A tryptophan on a helix sits at the centre of this site on a bacterial protein of the CheY subfamily. Around it lie phenylalanines, a methionine and several positively charged side chains.

The target sequence: MYKVLVAEDSTVDAKYIESILKEGEYNIIFAKDGEETENLLKNENFDLIILDVVMPKKNGFQICREIKKNDKTKNIPVILVTSKKEEADKFWGKMQGADEYITKPFEPIDLLVAIKKCLKK

The starting binder, an antibody Fv: VH: QVQLQQSGPRLVRPSQTLSLTCAISGDSLTTEGAVWSWIRQSPSRGLEWLGRTYFVSKFVNDYAVSVKSRITVNPDTSRNQFTLQLNSVTPEDTALYYCARQYVTQEDLGFNFDYWGQGTLVTVSS VL: QSALTQPASVSGSPGQSITISCTGTSSDIGGYDYVSWYQQHPDKAPKVLLYEVSRRASGVSSRFSGSKSGNTASLTISGLQAEDQADYHCSSLGDNFLMVFGGGTKLTVL

Here is the predicted structure of the unmutated complex.
Amino acid sequence: MYKVLVAEDSTVDAKYIESILKEGEYNIIFAKDGEETENLLKNENFDLIILDVVMPKKNGFQICREIKKNDKTKNIPVILVTSKKEEADKFWGKMQGADEYITKPFEPIDLLVAIKKCLKK
Amino acid sequence: QVQLQQSGPRLVRPSQTLSLTCAISGDSLTTEGAVWSWIRQSPSRGLEWLGRTYFVSKFVNDYAVSVKSRITVNPDTSRNQFTLQLNSVTPEDTALYYCARQYVTQEDLGFNFDYWGQGTLVTVSS
Amino acid sequence: QSALTQPASVSGSPGQSITISCTGTSSDIGGYDYVSWYQQHPDKAPKVLLYEVSRRASGVSSRFSGSKSGNTASLTISGLQAEDQADYHCSSLGDNFLMVFGGGTKLTVL
């Protein structure tokens, strides 16, 4: 069973992600803002991070950068999920170290494929 | 060693298009992680970032909100150079114009301008 | 008018330490750790001193140091020398990865 951090401030989007993952073997921990996300990363270990870019307190691009620079967390796959869909946004997100980048709105299969790619490594 | 060499006219009349060229040596316009910018400097505004071009599967341009309606940055891979075009200029566009490079990798995301052209003072007047 | 606010001028005597502030918002300095500082002597292009808040560029003296708290970044020059008389500019990454600059600070060494 994989332990997954889902950082998402939208209750609707968090529930949507939860509903997609419910049928798999995932133990999901939620964070509602960037500060909570950082605290969870300091205190717990995760197999995967699903991270919304637009969040209160600390944006997901910066959090992704910090994850990938820290020796404890740099090997944890990060999937960015965001309404920011321009090619430039995807490029700069990948430059922060994101393993996958999913734009909203997305279908359940888009998220499940990205997760499978990240955990298959 | 990367070098940026600027060229273009130093006097432009109001309502015309300002056009400057930055020729690159020691690097390629399409180098992954290289970002090529135009920046200007005036006494009233200090340094002002105008826009950039960089290569991801194709060239991408980003522009400062303040000039977005009037600016185009054009990469030319055959000559390894990029140009600034600023339309409908007014005397407020009088400034010292620089081209500059950022080089960003996953290991070094500094977002600093490490190489600068020599500067071109452009005066907009009749 | 510039996106980042710097004092217009600062002064100090040789041997002293001075600090130049650069204040932005949660969308730039507060949201990212991508603050850079540039030194510009008369008739010269700016030259990078610091990037990523506090990292010194190659060949830059350890007399130059940087820090950030909230929405304000700071450049500190210790052991002030006559050659430090120049303009100093800050920059930051802003929203949508667009770049912003401060208005510049003229340092006078008395």
């Amino acid at each position: 069973m994989y332990k997954v951090l889902v950082a998402e401030d939208s209750t609707v989007d968090a529930k949507y992600i939860e509903s997609i993952l419910k049928e798999g073997e995932y133990n999901i921990i939620f964070a509602k803002d960037g500060e909570e996300t950082e605290n969870l990363l300091k205190n717990e270990n995760f197999d995967l991070i699903i991270l919304d870019v637009v969040m209160p307190k600390k944006n997901g691009f910066q959090i992704c950068r910090e994850i990938k620079k820290n020796d404890k967390t740099k090997n944890i796959p990060v999937i960015l999920v965001t309404s920011k869909k321009e090619e430039a946004d995807k490029f700069w997100g990948k430059m922060q170290g994101a393993d996958e980048y999913i734009t909203k709105p997305f279908e359940p299969i888009d998220l499940l494929v990205a997760i499978k790619k990240c955990l298959k490594k | 060693q990367v070098q940026l060499q600027q060229s273009g006219p130093r006097l432009v009349r109001p309502s015309q298009t300002l056009s400057l060229t930055c020729a690159i040596s020691g690097d390629s316009l399409t180098t992954e992680g290289a970002v090529w910018s135009w920046i200007r400097q005036s006494p009233s505004r200090g340094l002002e970032w105008l826009g950039r071009t960089y290569f991801v599967s194709k060239f991408v341009n980003d522009y400062a909100v303040s000039v977005k309606s009037r600016i185009t940055v054009n990469p030319d891979t055959s000559r390894n150079q990029f140009t600034l075009q600023l339309n409908s200029v007014t005397p407020e566009d009088t400034a010292l114009y620089y081209c500059a490079r950022q080089y960003v990798t996953q290991e070094d995301l500094g977002f600093n301008f490490d190489y600068w052209g020599q500067g071109t003072l452009v005066t907009v007047s009749s | 008018q510039s996106a980042l606010t710097q004092p217009a001028s600062v002064s100090g005597s040789p041997g002293q330490s001075i600090t130049i502030s650069c204040t932005g918002t949660s969308s730039d300095i507060g949201g990212y750790d991508y603050v850079s500082w540039y030194q510009q002597h008369p008739d010269k292009a700016p030259k990078v001193l610091l990037y990523e808040v506090s990292r010194r560029a190659s060949g830059v003296s350890s007399r130059f140091s940087g820090s950030k708290s909230g929405n304000t970044a700071s450049l500190t020059i210790s052991g002030l020398q006559a050659e430090d008389q120049a303009d100093y500019h800050c920059s930051s990454l802003g929203d949508n990865f667009l770049m912003v600059f401060g208005g510049g600070t003229k340092l006078t060494v008395l």

HC and LC mark the antibody's heavy and light chains, each numbered sequentially. Every structure here is a computed model, and every effect on binding is predicted from those models, not measured.

At the start, loops from both chains surround target W92, while LC Y34 and LC E52 meet target R65. Each round alters the parent sequence, meaning the best design so far, and is compared with it.

What does LC Y32W do in CDR-L1? Computed binding goes up. The tyrosine rested against target N59, and the tryptophan keeps that contact while reaching target F61 and Q62. Its broader ring probably covers more of this surface. The substitution joins the parent sequence.

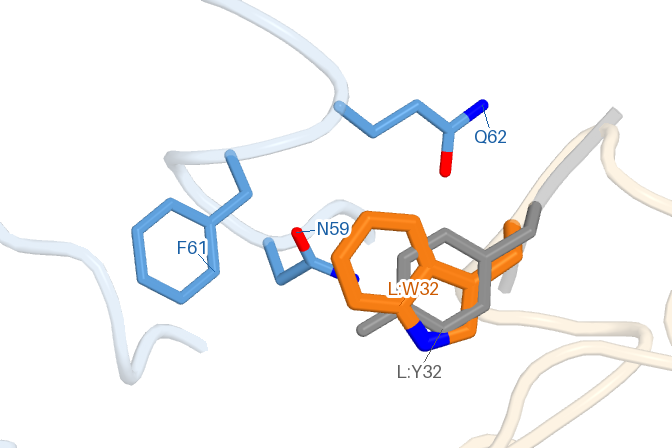
LC Y32W near target N59, F61 and Q62, with the old side chain in gray, the new one in orange and target residues in blue. Dashes in these pictures mark polar contacts in a single prediction; some don't hold up in repeat predictions, and the text doesn't count them.

How does LC N96E fare in CDR-L3? It is predicted to be tolerated, with no real gain. A hydrogen bond to target K84 becomes a salt bridge, but the new negative charge also lies near target D89. Attraction and repulsion may cancel, and the parent sequence stays as it is.

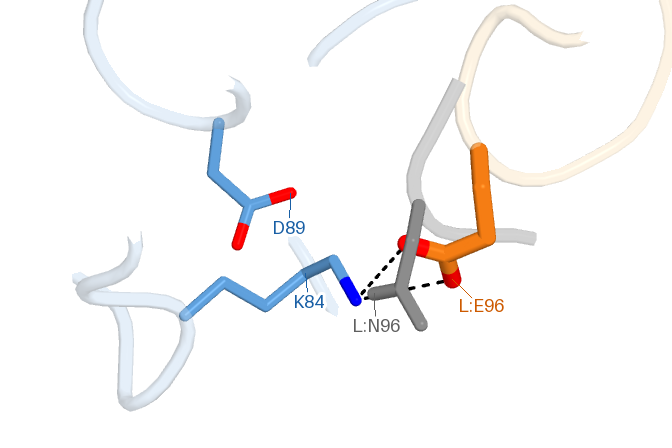
LC N96E beside target K84 and D89.

Does HC Y103H, in CDR-H3, make a difference? Computed binding stays about level. Neither tyrosine nor histidine has a lasting contact with the target, which probably explains the indifference. The tyrosine is retained.

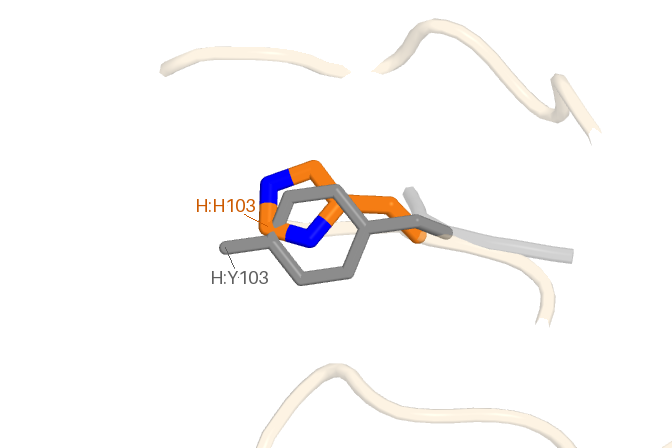
HC Y103H, with no target residue near enough to be drawn.

What about HC Q106E, further along that loop? The substitution is predicted to be neutral and is set aside. Glutamine lay against target M95 and made backbone-mediated hydrogen bonds with target R65 and K94, whereas glutamate only grazes M95. The contacts do not explain why losing those bonds costs so little.

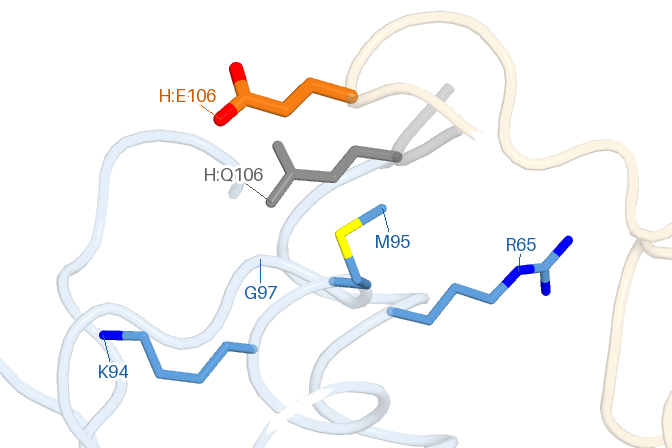
HC Q106E with target R65, K94, M95 and G97.

What happens when HC F111L, in CDR-H3, is paired with LC N96E? The pair is predicted to be advantageous, and both enter the parent sequence. Leucine sits against target W92 as phenylalanine did, and the glutamate again bridges to target K84 near D89. Elsewhere, LC D33 gains a salt bridge to target R65, and HC L109 leaves target Q96. Since LC N96E alone changed little, the leucine appears to matter, perhaps by fitting better beside W92, though it may need the glutamate as a partner.

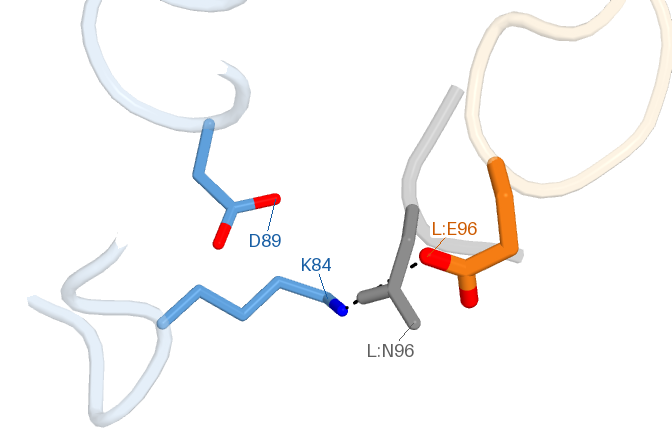
LC N96E, one of this round's substitutions, with target K84 and D89.

Where do HC L109Y in CDR-H3 and LC Y34R in CDR-L1 take the design? Computed binding goes down, so neither is kept. The HC leucine only brushed target R65 and M95, and its replacement finds no stable contact. LC Y34 lay against target R65 and hydrogen-bonded to it and to Q96. Arginine gives that up and places one positive charge beside another. The HC V35 contact with target W92 and the LC D33 bridge to R65 also disappear. Repulsion is a plausible cause, although neither substitution is tested alone.

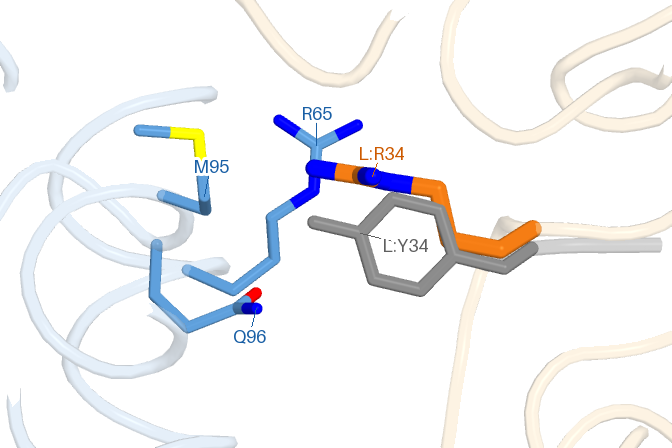
LC Y34R among target R65, M95 and Q96.

What follows from LC G31S and LC W32N, neighbours in CDR-L1? Together they are predicted to be damaging and are dropped. Serine, like glycine, just skims target Q62. The tryptophan, which in this parent sequence covers target F61, Q62 and Q96, gives way to an asparagine with no steady partner. Among other shifts, HC E32 gains a salt bridge to target K94 while LC D33 loses its own to R65. The missing ring is the likelier cause, but the pairing leaves that open.

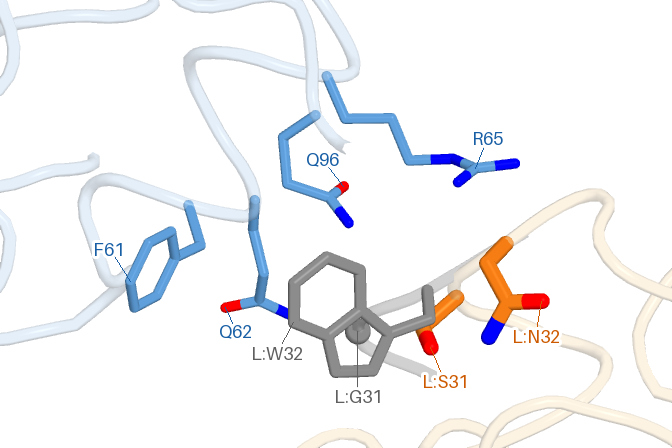
LC W32N and LC G31S with target F61, Q62, R65 and Q96.

How does the interface respond to HC Y54K in CDR-H2 with HC V104W in CDR-H3? Computed binding goes down sharply. The tyrosine touched target F91 and W92 and hydrogen-bonded to W92, while lysine keeps only F91. At HC position 104, tryptophan retains valine's contact with W92 but trades target M95 for F91. HC V35, LC D33 and LC F97 lose contacts too. A lost hydrogen bond and crowding around W92 could both contribute, and the parent sequence stands.

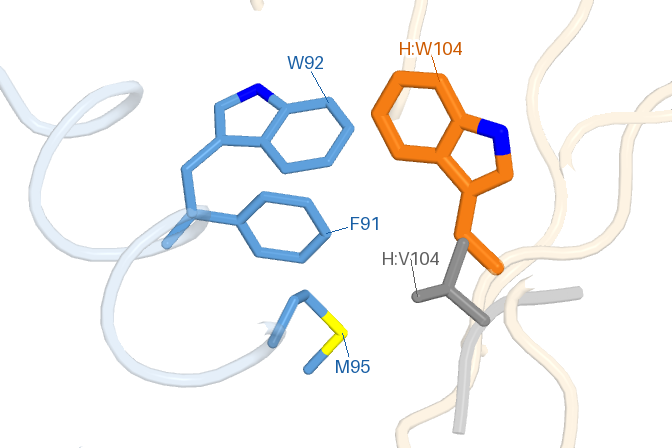
HC V104W next to target F91, W92 and M95.

What is the effect of LC F97L alone, in CDR-L3? It is predicted to be damaging. Phenylalanine spanned target F61, W92 and Q96, and leucine no longer reaches Q96. The HC picks up contacts with target E87, F91 and K94, but HC V35 and HC V104 come away from W92, and LC D33 loses its bridge to target R65. A flat ring may seat the antibody better than a branched side chain does. Phenylalanine stays.

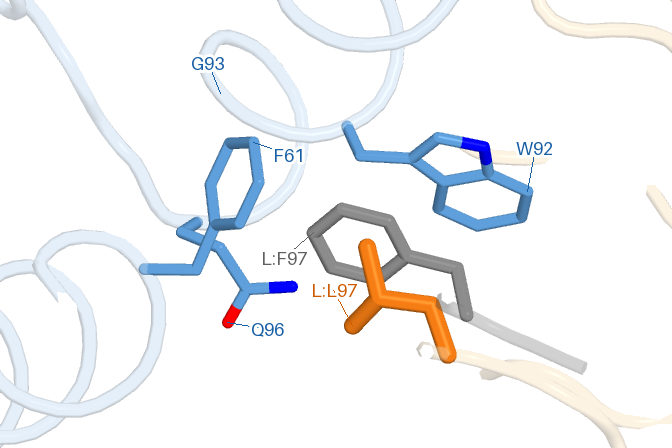
LC F97L with target F61, W92, G93 and Q96.

And HC V35L, in CDR-H1? Computed binding goes up, and the leucine is carried forward. Both side chains lean on target W92, so the longer one may simply fill that space more snugly. The surroundings adjust as well: HC V56 meets target E87, HC Q106 settles against target K94, and LC E96 is no longer close to target D89. HC Y54 and HC V104 stop packing against W92, so the gain comes with a redistribution of contacts.

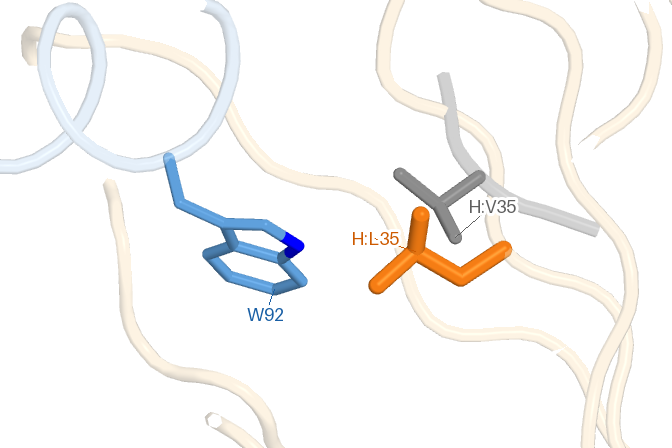
HC V35L beside target W92.

What comes of combining HC Q106N with LC F97A? The combination is predicted to be severely damaging and is discarded. Glutamine lay along target K94 and M95 and hydrogen-bonded to the K94 backbone, while the shorter asparagine has only a backbone hydrogen bond to target R65. Alanine still touches target W92 but loses F61. HC Y54 gains target A88, and LC D33 loses a salt bridge to target K69. Shortening both side chains probably loosens separate parts of the interface, in shares this round cannot tell apart.

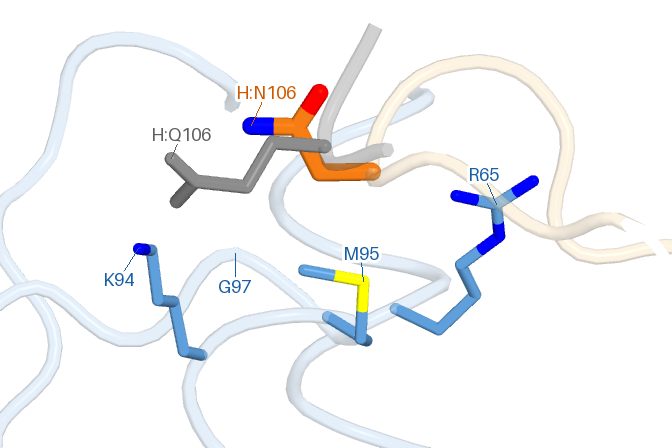
HC Q106N with target R65, K94, M95 and G97.

Does HC V56L, in CDR-H2, change anything? Computed binding hardly moves, and valine remains. Leucine keeps the contacts with target E87 and F91 and adds A88, while LC W32 picks up target R65. Extra contacts evidently do not guarantee a better prediction.

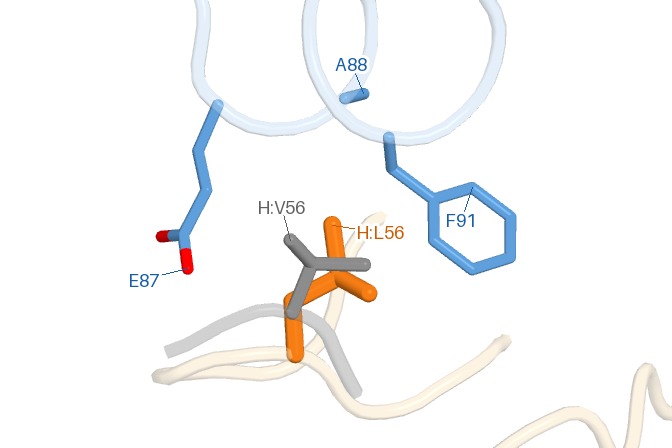
HC V56L near target E87, A88 and F91.

How does LC F97H compare with the parent sequence? Computed binding goes down, and the substitution is left behind. Histidine preserves the contacts with target F61 and W92 and adds a hydrogen bond to Q96. However, LC Y34 loses its own bond to Q96, LC D33 its bridge to target R65, and HC V56 its contact with target E87. Taken with the leucine and alanine variants, this suggests that the position suits a ring that is both large and nonpolar.

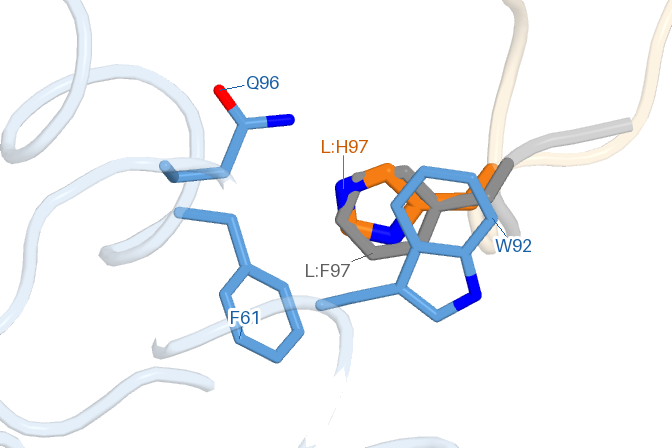
LC F97H with target F61, W92 and Q96.

What do HC R52V in CDR-H2 and HC V104M in CDR-H3 do together? They are predicted to be damaging, and neither is adopted. Arginine lay against target W92, where valine makes no lasting contact. Methionine presses against target F91, W92 and M95, whereas HC V104 only brushed F91 and M95. HC Q106 also stops packing against target K94, and the LC D33 bridge to target R65 breaks. Losing the arginine's long reach may outweigh whatever methionine adds, though their effects are not separated.

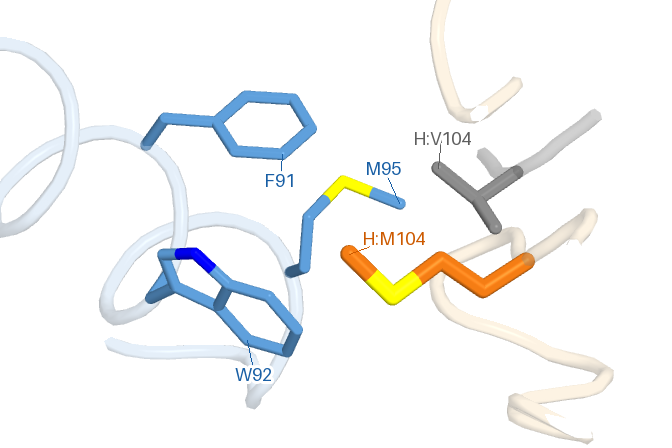
HC V104M beside target F91, W92 and M95.

The best design overall carries HC V35L, HC F111L, LC Y32W and LC N96E. Its computed binding is far above that of the starting antibody, and its interface is modelled with moderate confidence.

Its sequence: VH: QVQLQQSGPRLVRPSQTLSLTCAISGDSLTTEGALWSWIRQSPSRGLEWLGRTYFVSKFVNDYAVSVKSRITVNPDTSRNQFTLQLNSVTPEDTALYYCARQYVTQEDLGLNFDYWGQGTLVTVSS VL: QSALTQPASVSGSPGQSITISCTGTSSDIGGWDYVSWYQQHPDKAPKVLLYEVSRRASGVSSRFSGSKSGNTASLTISGLQAEDQADYHCSSLGDEFLMVFGGGTKLTVL

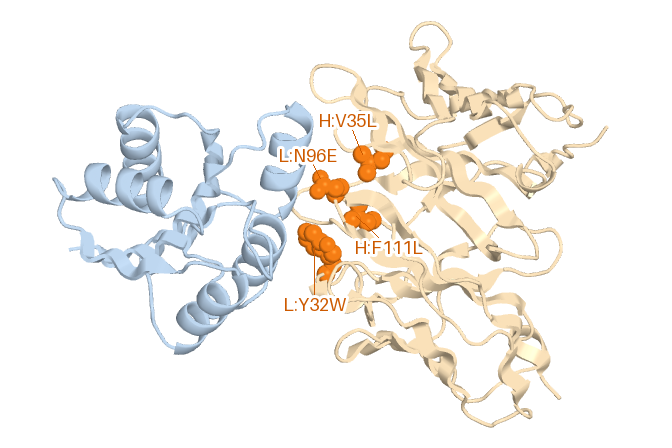
The whole final complex, with the target in pale blue, the binder in pale orange and side chains that differ from the start as orange spheres.

What, then, does this target want from a binder? The predictions favor a close-fitting enclosure of target W92, with leucines at HC 35 and HC 111 and with HC R52 and HC Y54 retained, although the case for those last two rests on paired substitutions. Near target F61 they favor large aromatic side chains, tryptophan at LC 32 and phenylalanine at LC 97.

Around this core, LC Y34 hydrogen-bonds to target R65 and Q96, and HC Q106 lies along target K94 and M95, though glutamate is tolerated there. The acidic HC E32, LC D33, LC E52 and LC E96 meet the target's basic rim, but a new salt bridge beside target D89 brings no predicted gain alone. The models argue against a smaller or more polar residue at LC 97. Less directly, they also argue against a positive charge facing target R65, a short side chain at LC 32, and adding bulk at HC 104 while giving up the CDR-H2 contacts with target W92.